# A nanobody against a DUF6471 domain-containing protein

The target is a DUF6471 domain-containing protein from Betaproteobacteria.

Target sequence: MNREPGSRGLRPQSYEAWEQTAKELIEIEMMRRGIRYKQLSRLLEERGIYETPDQINRKVNRKRFSAAFLIACLCAMGVDTLPLK

Starting nanobody, numbered sequentially along the chain: QVQLVESGGGLVQAGGSLRLSCAASGFTINDHTAAWFRRAPGKEREFVAAIGSIGFFTYYTDSVKGRFTISRDHAKNTVSLQMNSLRPEDTAVYYCARGPDGPDDSDDEELDYWGQGTRVTVSA

Co-folded model of the target and the binder:
């Protein structure tokens, strides 16, 4: 589990906050792995998904990307498990 | 102008504690993922911890899990790293960073929104 005990009181309180949380999941995995949008674009291309770095950046920052886009990004970065509370 | 400034480093004995702070100016940290990285002498920069904008997601590298706590104070526009049970291996310059912004092909790649760092030295 990646979370510290006792952090349960910090939960999204609106749909917009959940949208922000989804964006941040991509961002945190990028930061943990040292992957920037140019590299993520290449990783997605290797999997047959053609998005420019700018297109990925815009989708992530708009926060209303599809579940398919989220899954593809996580898999492209090599995320094996995703612990949720 | 967008800036991140780290503070709170110093010399401490093994087993001691320090609290690092990262102050953001020129933007609101509330809308960004924030992270701490560190660079030990002669080594590459490594990820330490990250926190989402509301603190739902927190992540720690294995060597600091259970000892370090990342947190944020939205009212002060800061992110902090509480470091307990410090070990000599934690000696490094610690950098605050915000999440990725814009494509990697920016002319100002050195503006990845890193601070200048704060030195932490842990003596045996």
């Amino acid at each position: 589990m990646n979370r510290e005990p006792g952090s349960r009181g910090l939960r999204p309180q609106s749909y917009e906050a959940w949208e922000q949380t989804a964006k941040e999941l991509i961002e945190i995995e990028m930061m943990r792995r040292g992957i920037r949008y140019k590299q993520l674009s290449r990783l997605l291309e290797e999997r047959g998904i053609y998005e420019t770095p700018d297109q990925i950046n815009r989708k992530v920052n708009r926060k209303r990307f599809s579940a398919a886009f989220l899954i593809a990004c996580l898999c492209a970065m090599g995320v094996d498990t995703l612990p949720l509370k | 102008q967008v800036q991140l400034v780290e503070s709170g480093g110093g010399l401490v004995q093994a087993g001691g504690s320090l609290r690092l702070s990262c102050a953001a100016s020129g933007f609101t940290i509330n809308d960004h993922t924030a992270a701490w990285f560190r660079r030990a002498p002669g080594k590459e920069r490594e990820f330490v911890a990250a926190i989402g904008s509301i603190g739902f997601f927190t992540y720690y590298t294995d060597s600091v899990k259970g000892r370090f706590t990342i947190s944020r104070d939205h009212a002060k526009n800061t992110v902090s790293l509480q470091m307990n049970s410090l070990r000599p291996e934690d000696t490094a310059v610690y950098y605050c960073a915000r999440g990725p912004d814009g494509p990697d092909d920016s002319d100002d790649e050195e503006l990845d929104y890193w601070g200048q760092g704060t030195r932490v030295t842990v003596s045996a």

All structures and outcomes here are computed predictions, and no binding has been measured.

## CDR2 and CDR1 around target I28

The first variant combines A50V, I51F, I54M and F57S in CDR2. Binder A50 rests against target I28, I51 grazes it, I54 meets target P12, and F57 covers target T21, L25 and L84. The predicted grip of this variant loosens, so the starting design remains the reference, the best design so far and the basis of the next variant.

The pose shifts. V50 keeps its contact, F51 has no steady partner and M54 adds target A17, but S57 only brushes I28. Losing the nonpolar cover at position 57 is a plausible cost, though the substitutions cannot be separated.

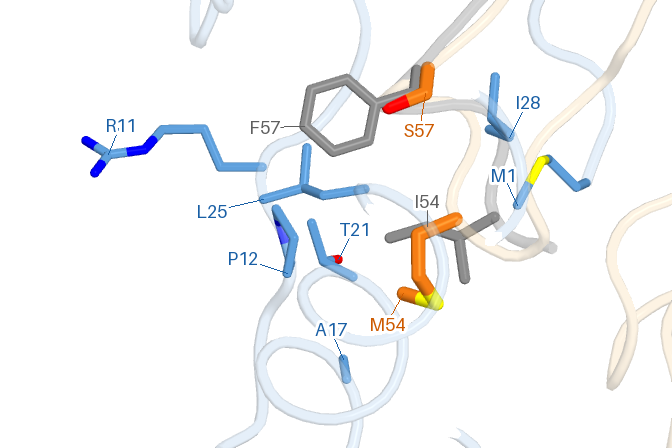
I54M and F57S near target P12, A17, T21, L25 and I28, with old side chains gray, new ones orange and target residues blue. In every panel, a dashed line is a polar contact in that particular model; a bond that most other predictions lack is treated as absent in the text.

T33A shortens a CDR1 threonine that hydrogen-bonds to target E27 and leans on I28. After T33A, the predicted affinity is about the same, and the reference stays. A33 still meets I28 and makes a backbone hydrogen bond with E27, which suggests that the hydroxyl is dispensable.

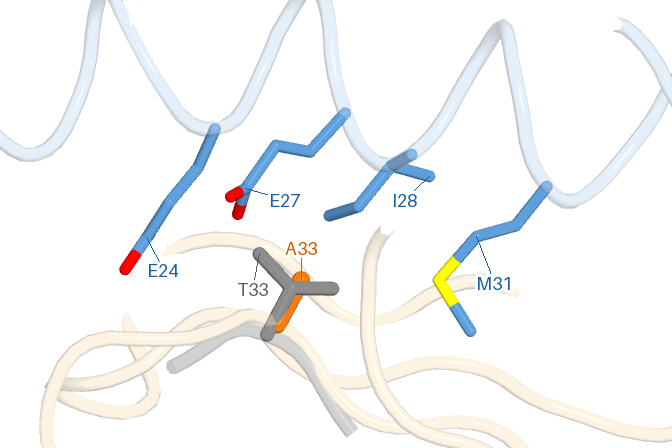
T33A beside target E24, E27, I28 and M31.

Y59H changes a CDR2 ring that lies against target I28 and R32. For this variant, the modelled strength of binding persists, and Y59 is retained. Histidine reaches the same residues, so a smaller ring appears able to do the job.

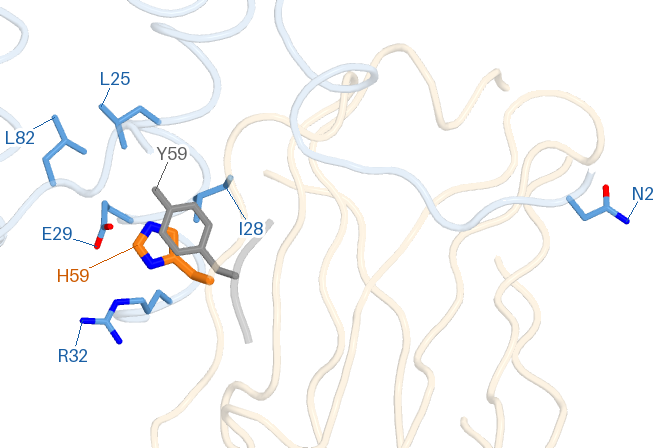
Y59H near target L25, I28, E29 and R32.

F57L puts a branched aliphatic side chain in place of the ring over target T21, L25 and L84. The predicted grip of the F57L variant tightens, and it becomes the reference. L57 keeps T21 and L25 and trades L84 for target E24 and I28, while binder F56 gains target K85. The leucine's partners line one face of a helix, and it probably fits between them better than a flat ring does.

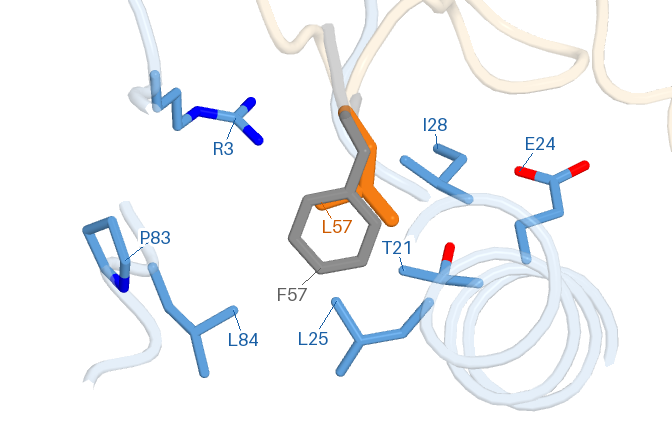
F57L among target T21, E24, L25, I28 and L84.

## CDR3 near target R36

E109D shortens an acidic CDR3 residue that has no lasting contact with the target. After E109D, the computed affinity is about the same, and the substitution is not kept. D109 only skims target R36, apparently too lightly for the opposite charges to matter.

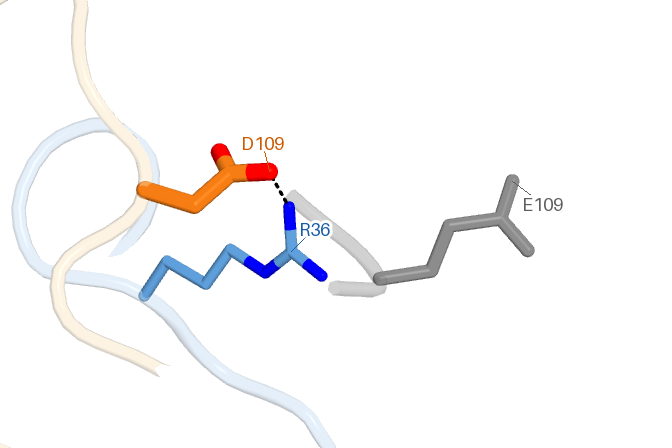
E109D near target R36, with the old binder laid onto the new pose.

## The CDR2 tip and the CDR3 loop

F56S removes a CDR2 ring that nestles among target R11, P12, W18, T21 and K85. For this variant, the predicted strength of binding shrinks, so F56 stays. S56 merely grazes R11, and binder I54 comes away from target P12. Binder S53 gains a hydrogen bond to target Q20, but this seems a poor exchange for the surface the ring buries.

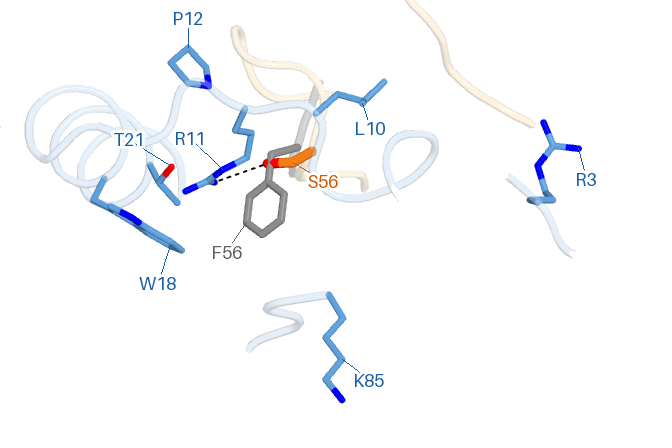
F56S beside target R11, P12, W18, T21 and K85.

The next variant joins F56T, at the same ring, to P100L, G102P and D104E in CDR3. Binder P100 sits on target E27, M30 and M31, G102 brushes target Y37 and N57, and D104 forms a salt bridge with target R36. The modelled grip loosens greatly, and the variant is dropped.

In a shifted pose, T56 has no steady contact, and L100 exchanges the proline's packing for a backbone hydrogen bond with E27. P102 engages target N57. E104 pairs with target R58 but also approaches the like charge of target D54. Lost packing in both loops may outweigh the new polar contacts.

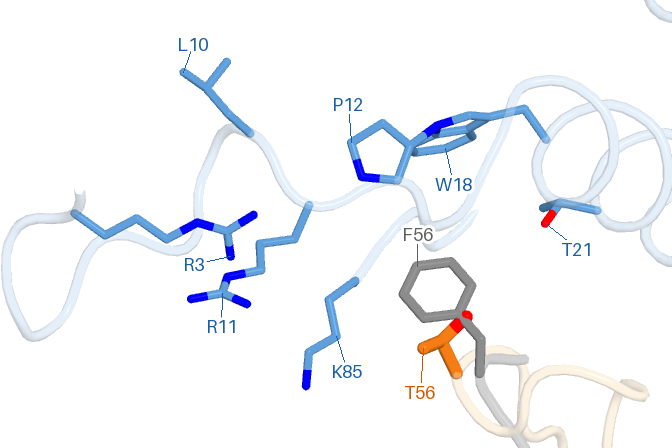
F56T beside target R11, P12, W18, T21 and K85.

G52E, S53R, L57H and G102D come together. Binder G52 lies just within reach of target E24 and I28, S53 hydrogen-bonds to E24 through backbone and side chain, L57 lines the helix, and G102 skims target Y37 and N57. After these substitutions, the predicted affinity is far lower, and none is kept.

E52 sits close to the like-charged E24, R53 keeps only the backbone bond, and D102 hardly engages. The binder moves so that E52 and H57 meet target R3, while F56 leaves target W18 and T21. Charge repulsion and the loss of leucine packing could both contribute.

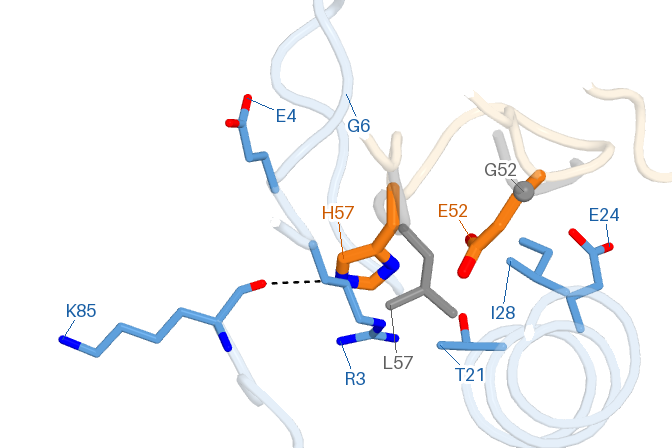
L57H and G52E near target R3, T21, E24, I28 and K85.

L57D places a carboxylate where leucine touches target T21, E24, L25 and I28. For the L57D variant, the expected strength of binding shrinks, and the reference is unchanged. D57 leaves the helix for faint contact with target S7, R8 and G9, and binder F56 loses target R11 and P12. A largely nonpolar patch bordered by a glutamate is probably a poor home for a negative charge.

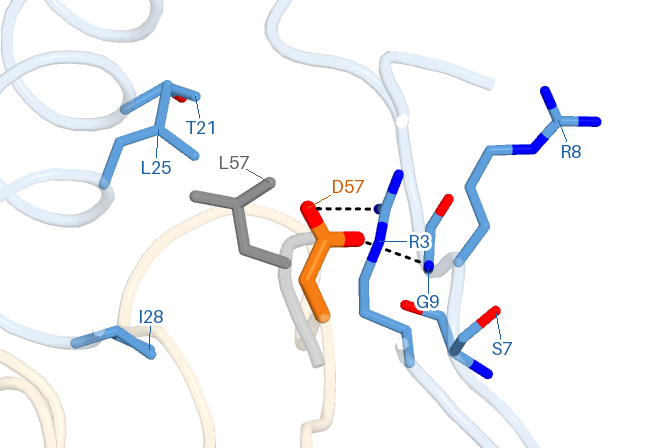
L57D with target S7, R8, G9, T21, L25 and I28.

D108Y replaces a CDR3 aspartate that lightly touches target R36. The predicted grip neither tightens nor loosens appreciably, and D108 stays. The tyrosine finds no stable partner, suggesting that this position contributes little in the current pose.

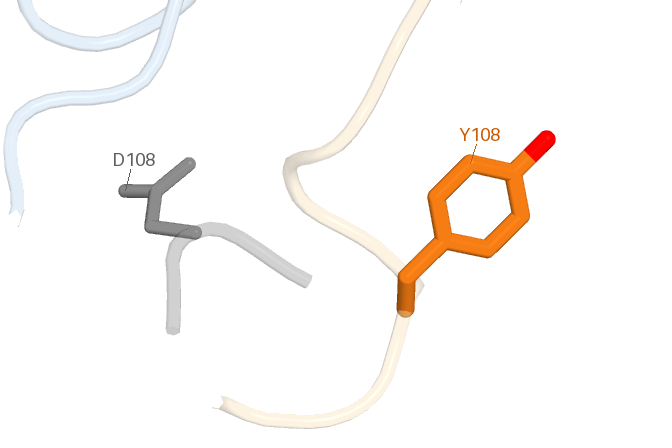
D108Y, with the old binder laid onto the new pose and no target residue near enough to draw.

## CDR2 along the helix at target E24

G52L adds a side chain where the binder's glycine just reaches target E24 and I28. After G52L, the computed affinity is lower, so glycine is retained. L52 does contact target T21 and E24, but the pose shifts: binder T33 loses its hydrogen bond to target E27, and F56 loses target W18 and K85. The added bulk probably keeps the loop from seating as before.

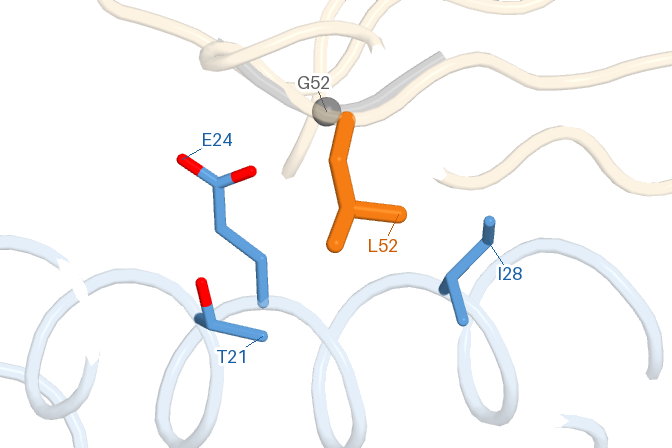
G52L against target T21, E24 and I28.

G52P changes that glycine again, alongside F56Y, Y59F and L111V. Binder F56 occupies the patch around target W18, Y59 lies on target I28 and R32, and L111 has no regular partner. For this variant, the predicted strength of binding shrinks sharply, and it is set aside.

P52 presses on E24 and I28, and in the altered pose binder L57 loses target T21, E24 and L25. Y56 hydrogen-bonds to target R11 but no longer covers W18, F59 keeps only I28, and V111 remains unengaged. The result fits a need for glycine at 52 without isolating it.

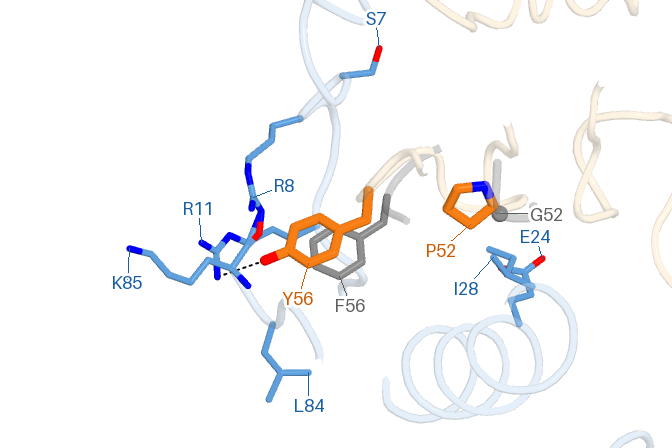
F56Y and G52P near target R11, E24, I28 and K85.

L57Y puts an aromatic ring in place of the leucine spanning target T21, E24, L25 and I28. The modelled grip of the L57Y variant loosens, and L57 stays. Tyrosine holds only L25, and binder F56 loses target K85. Since phenylalanine also trails leucine, this site seems to select for shape as well as nonpolar character.

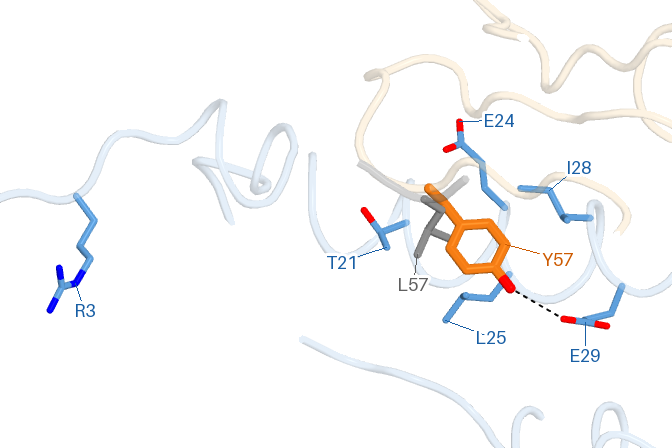
L57Y beside target T21, E24, L25 and I28.

F56R, Y59W, G102L and L111Y alter the binder's rings on target W18 and I28, the glycine near target N57, and a leucine with no steady contact. After these substitutions, the predicted affinity is lower, and the reference stands.

With the pose shifted, R56 keeps W18 and hydrogen-bonds to the backbone of target P12, but gives up the rest of the ring's packing. W59 extends to target L25 and P83, while L102 and Y111 find no partner. The wider contact at 59 may be too little to offset the loss at 56.

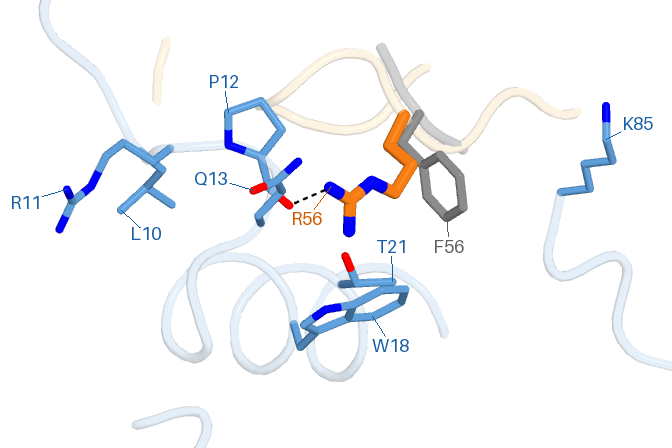
F56R among target R11, P12, W18, T21 and K85.

## CDR1 and the edges of the interface

H32N, T33A and A34M in CDR1 are combined with T58L in CDR2. Binder T33 hydrogen-bonds to target E27 and touches I28 and M31, A34 grazes M31, and H32 and T58 make no lasting contact. For this variant, the predicted strength of binding grows, and all four substitutions join F57L in the reference.

The binder resettles, with A33 against target E24 and I28, N32 brushing E24, and binder D31 making a backbone hydrogen bond with target Q20. M34 and L58 have no steady target contact. T33A alone makes little difference in the starting design, so the gain may come from how the combination positions the loops. The contacts do not single out a cause.

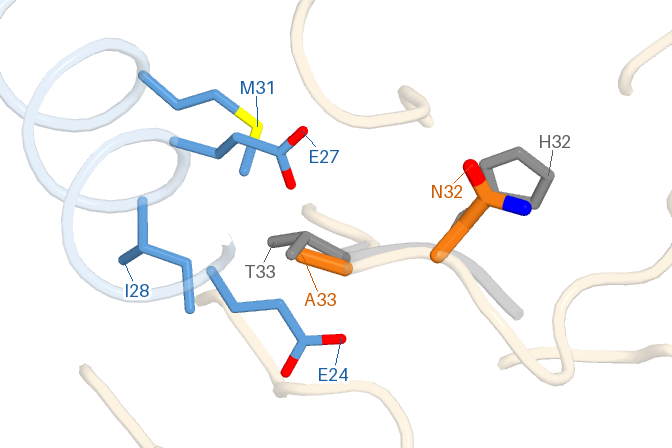
T33A and H32N near target E24, E27, I28 and M31.

N32I, L58P, D104N and S106R all affect peripheral residues. Binder N32 skims target E24, D104 now only grazes target R36 and P53, and L58 and S106 lack stable partners. The computed grip of this variant loosens, and it is not carried forward.

I32, N104 and R106 make only glancing contact with target E24, N61 and N57, respectively. The pose shifts, separating binder A35 from target M31, F56 from target L10, and L57 from target T21. Proline may strain the backbone next to L57, although its effect is not isolated.

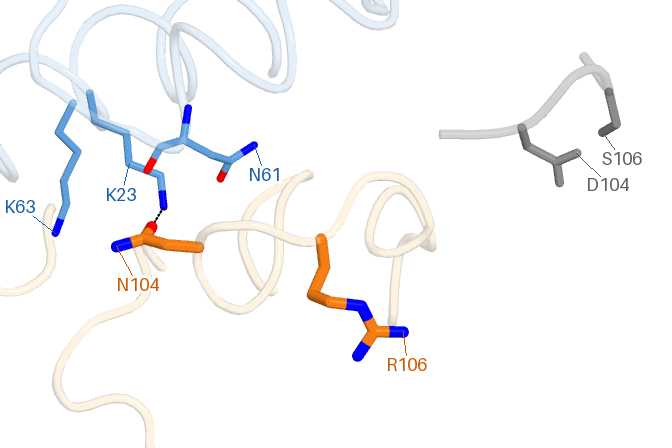
D104N and S106R near target K23, N61 and K63, with the old binder laid onto the new pose.

## The base of CDR3 at target M31

G99I adds a branched, nonpolar side chain where the binder's glycine scarcely reaches target M31. After G99I, the predicted affinity is higher, and the variant becomes the reference.

I99 lies against target E27, I28 and M31. As the pose adjusts, binder D101 and W114 also meet M31, and I54 reaches target A17. Binder A35, A50 and P100 give up M31, I28 and E27, respectively. Isoleucine probably fills space that glycine leaves open, taking over those contacts and burying more of the helix.

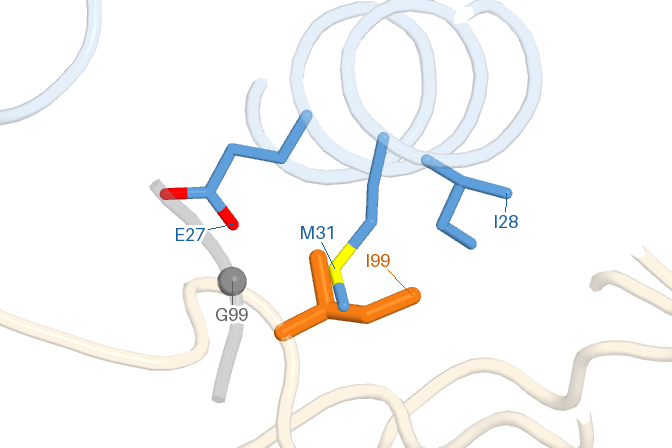
G99I against target E27, I28 and M31.

## The whole interface

The best design overall carries H32N, T33A, A34M, F57L, T58L and G99I. It is predicted to bind far better than the starting nanobody, and its interface is modelled with confidence.

Final sequence: QVQLVESGGGLVQAGGSLRLSCAASGFTINDNAMAWFRRAPGKEREFVAAIGSIGFLLYYTDSVKGRFTISRDHAKNTVSLQMNSLRPEDTAVYYCARIPDGPDDSDDEELDYWGQGTRVTVSA

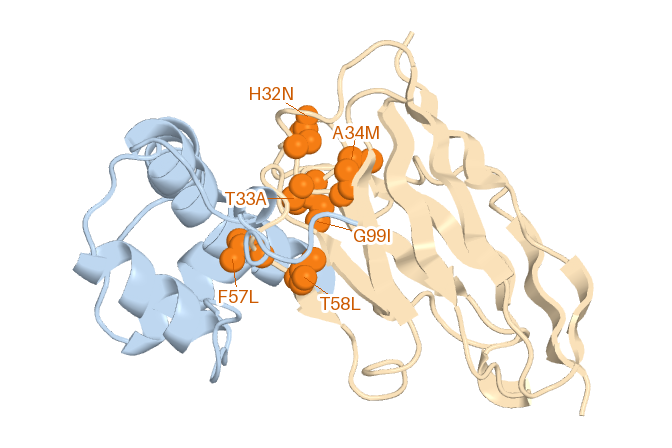
The final complex, with the target pale blue, the binder pale orange and side chains that differ from the start as orange spheres.

The predictions favor well-fitted nonpolar cover along the target helix from T21 to R32. Binder position 57 does best with leucine, and position 99 prefers isoleucine to glycine. Framework residues F37 and W114 add cover on target M31, and F47 on target R32. Binder 33 accepts alanine or threonine, and 59 accepts tyrosine or histidine.

At the CDR2 tip, the predictions favor phenylalanine at 56, set against target L10, R11, P12, W18 and T21. They also favor glycine at 52, next to the hydrogen bonds from binder S53 to target E24. Single substitutions at binder 108 and 109 make little difference.

The changes to avoid, on these predictions, are added bulk at 52, a small polar residue at 56, and an acidic or aromatic residue at 57. New hydrogen bonds or salt bridges nearby do not appear to repay the loss of this central packing.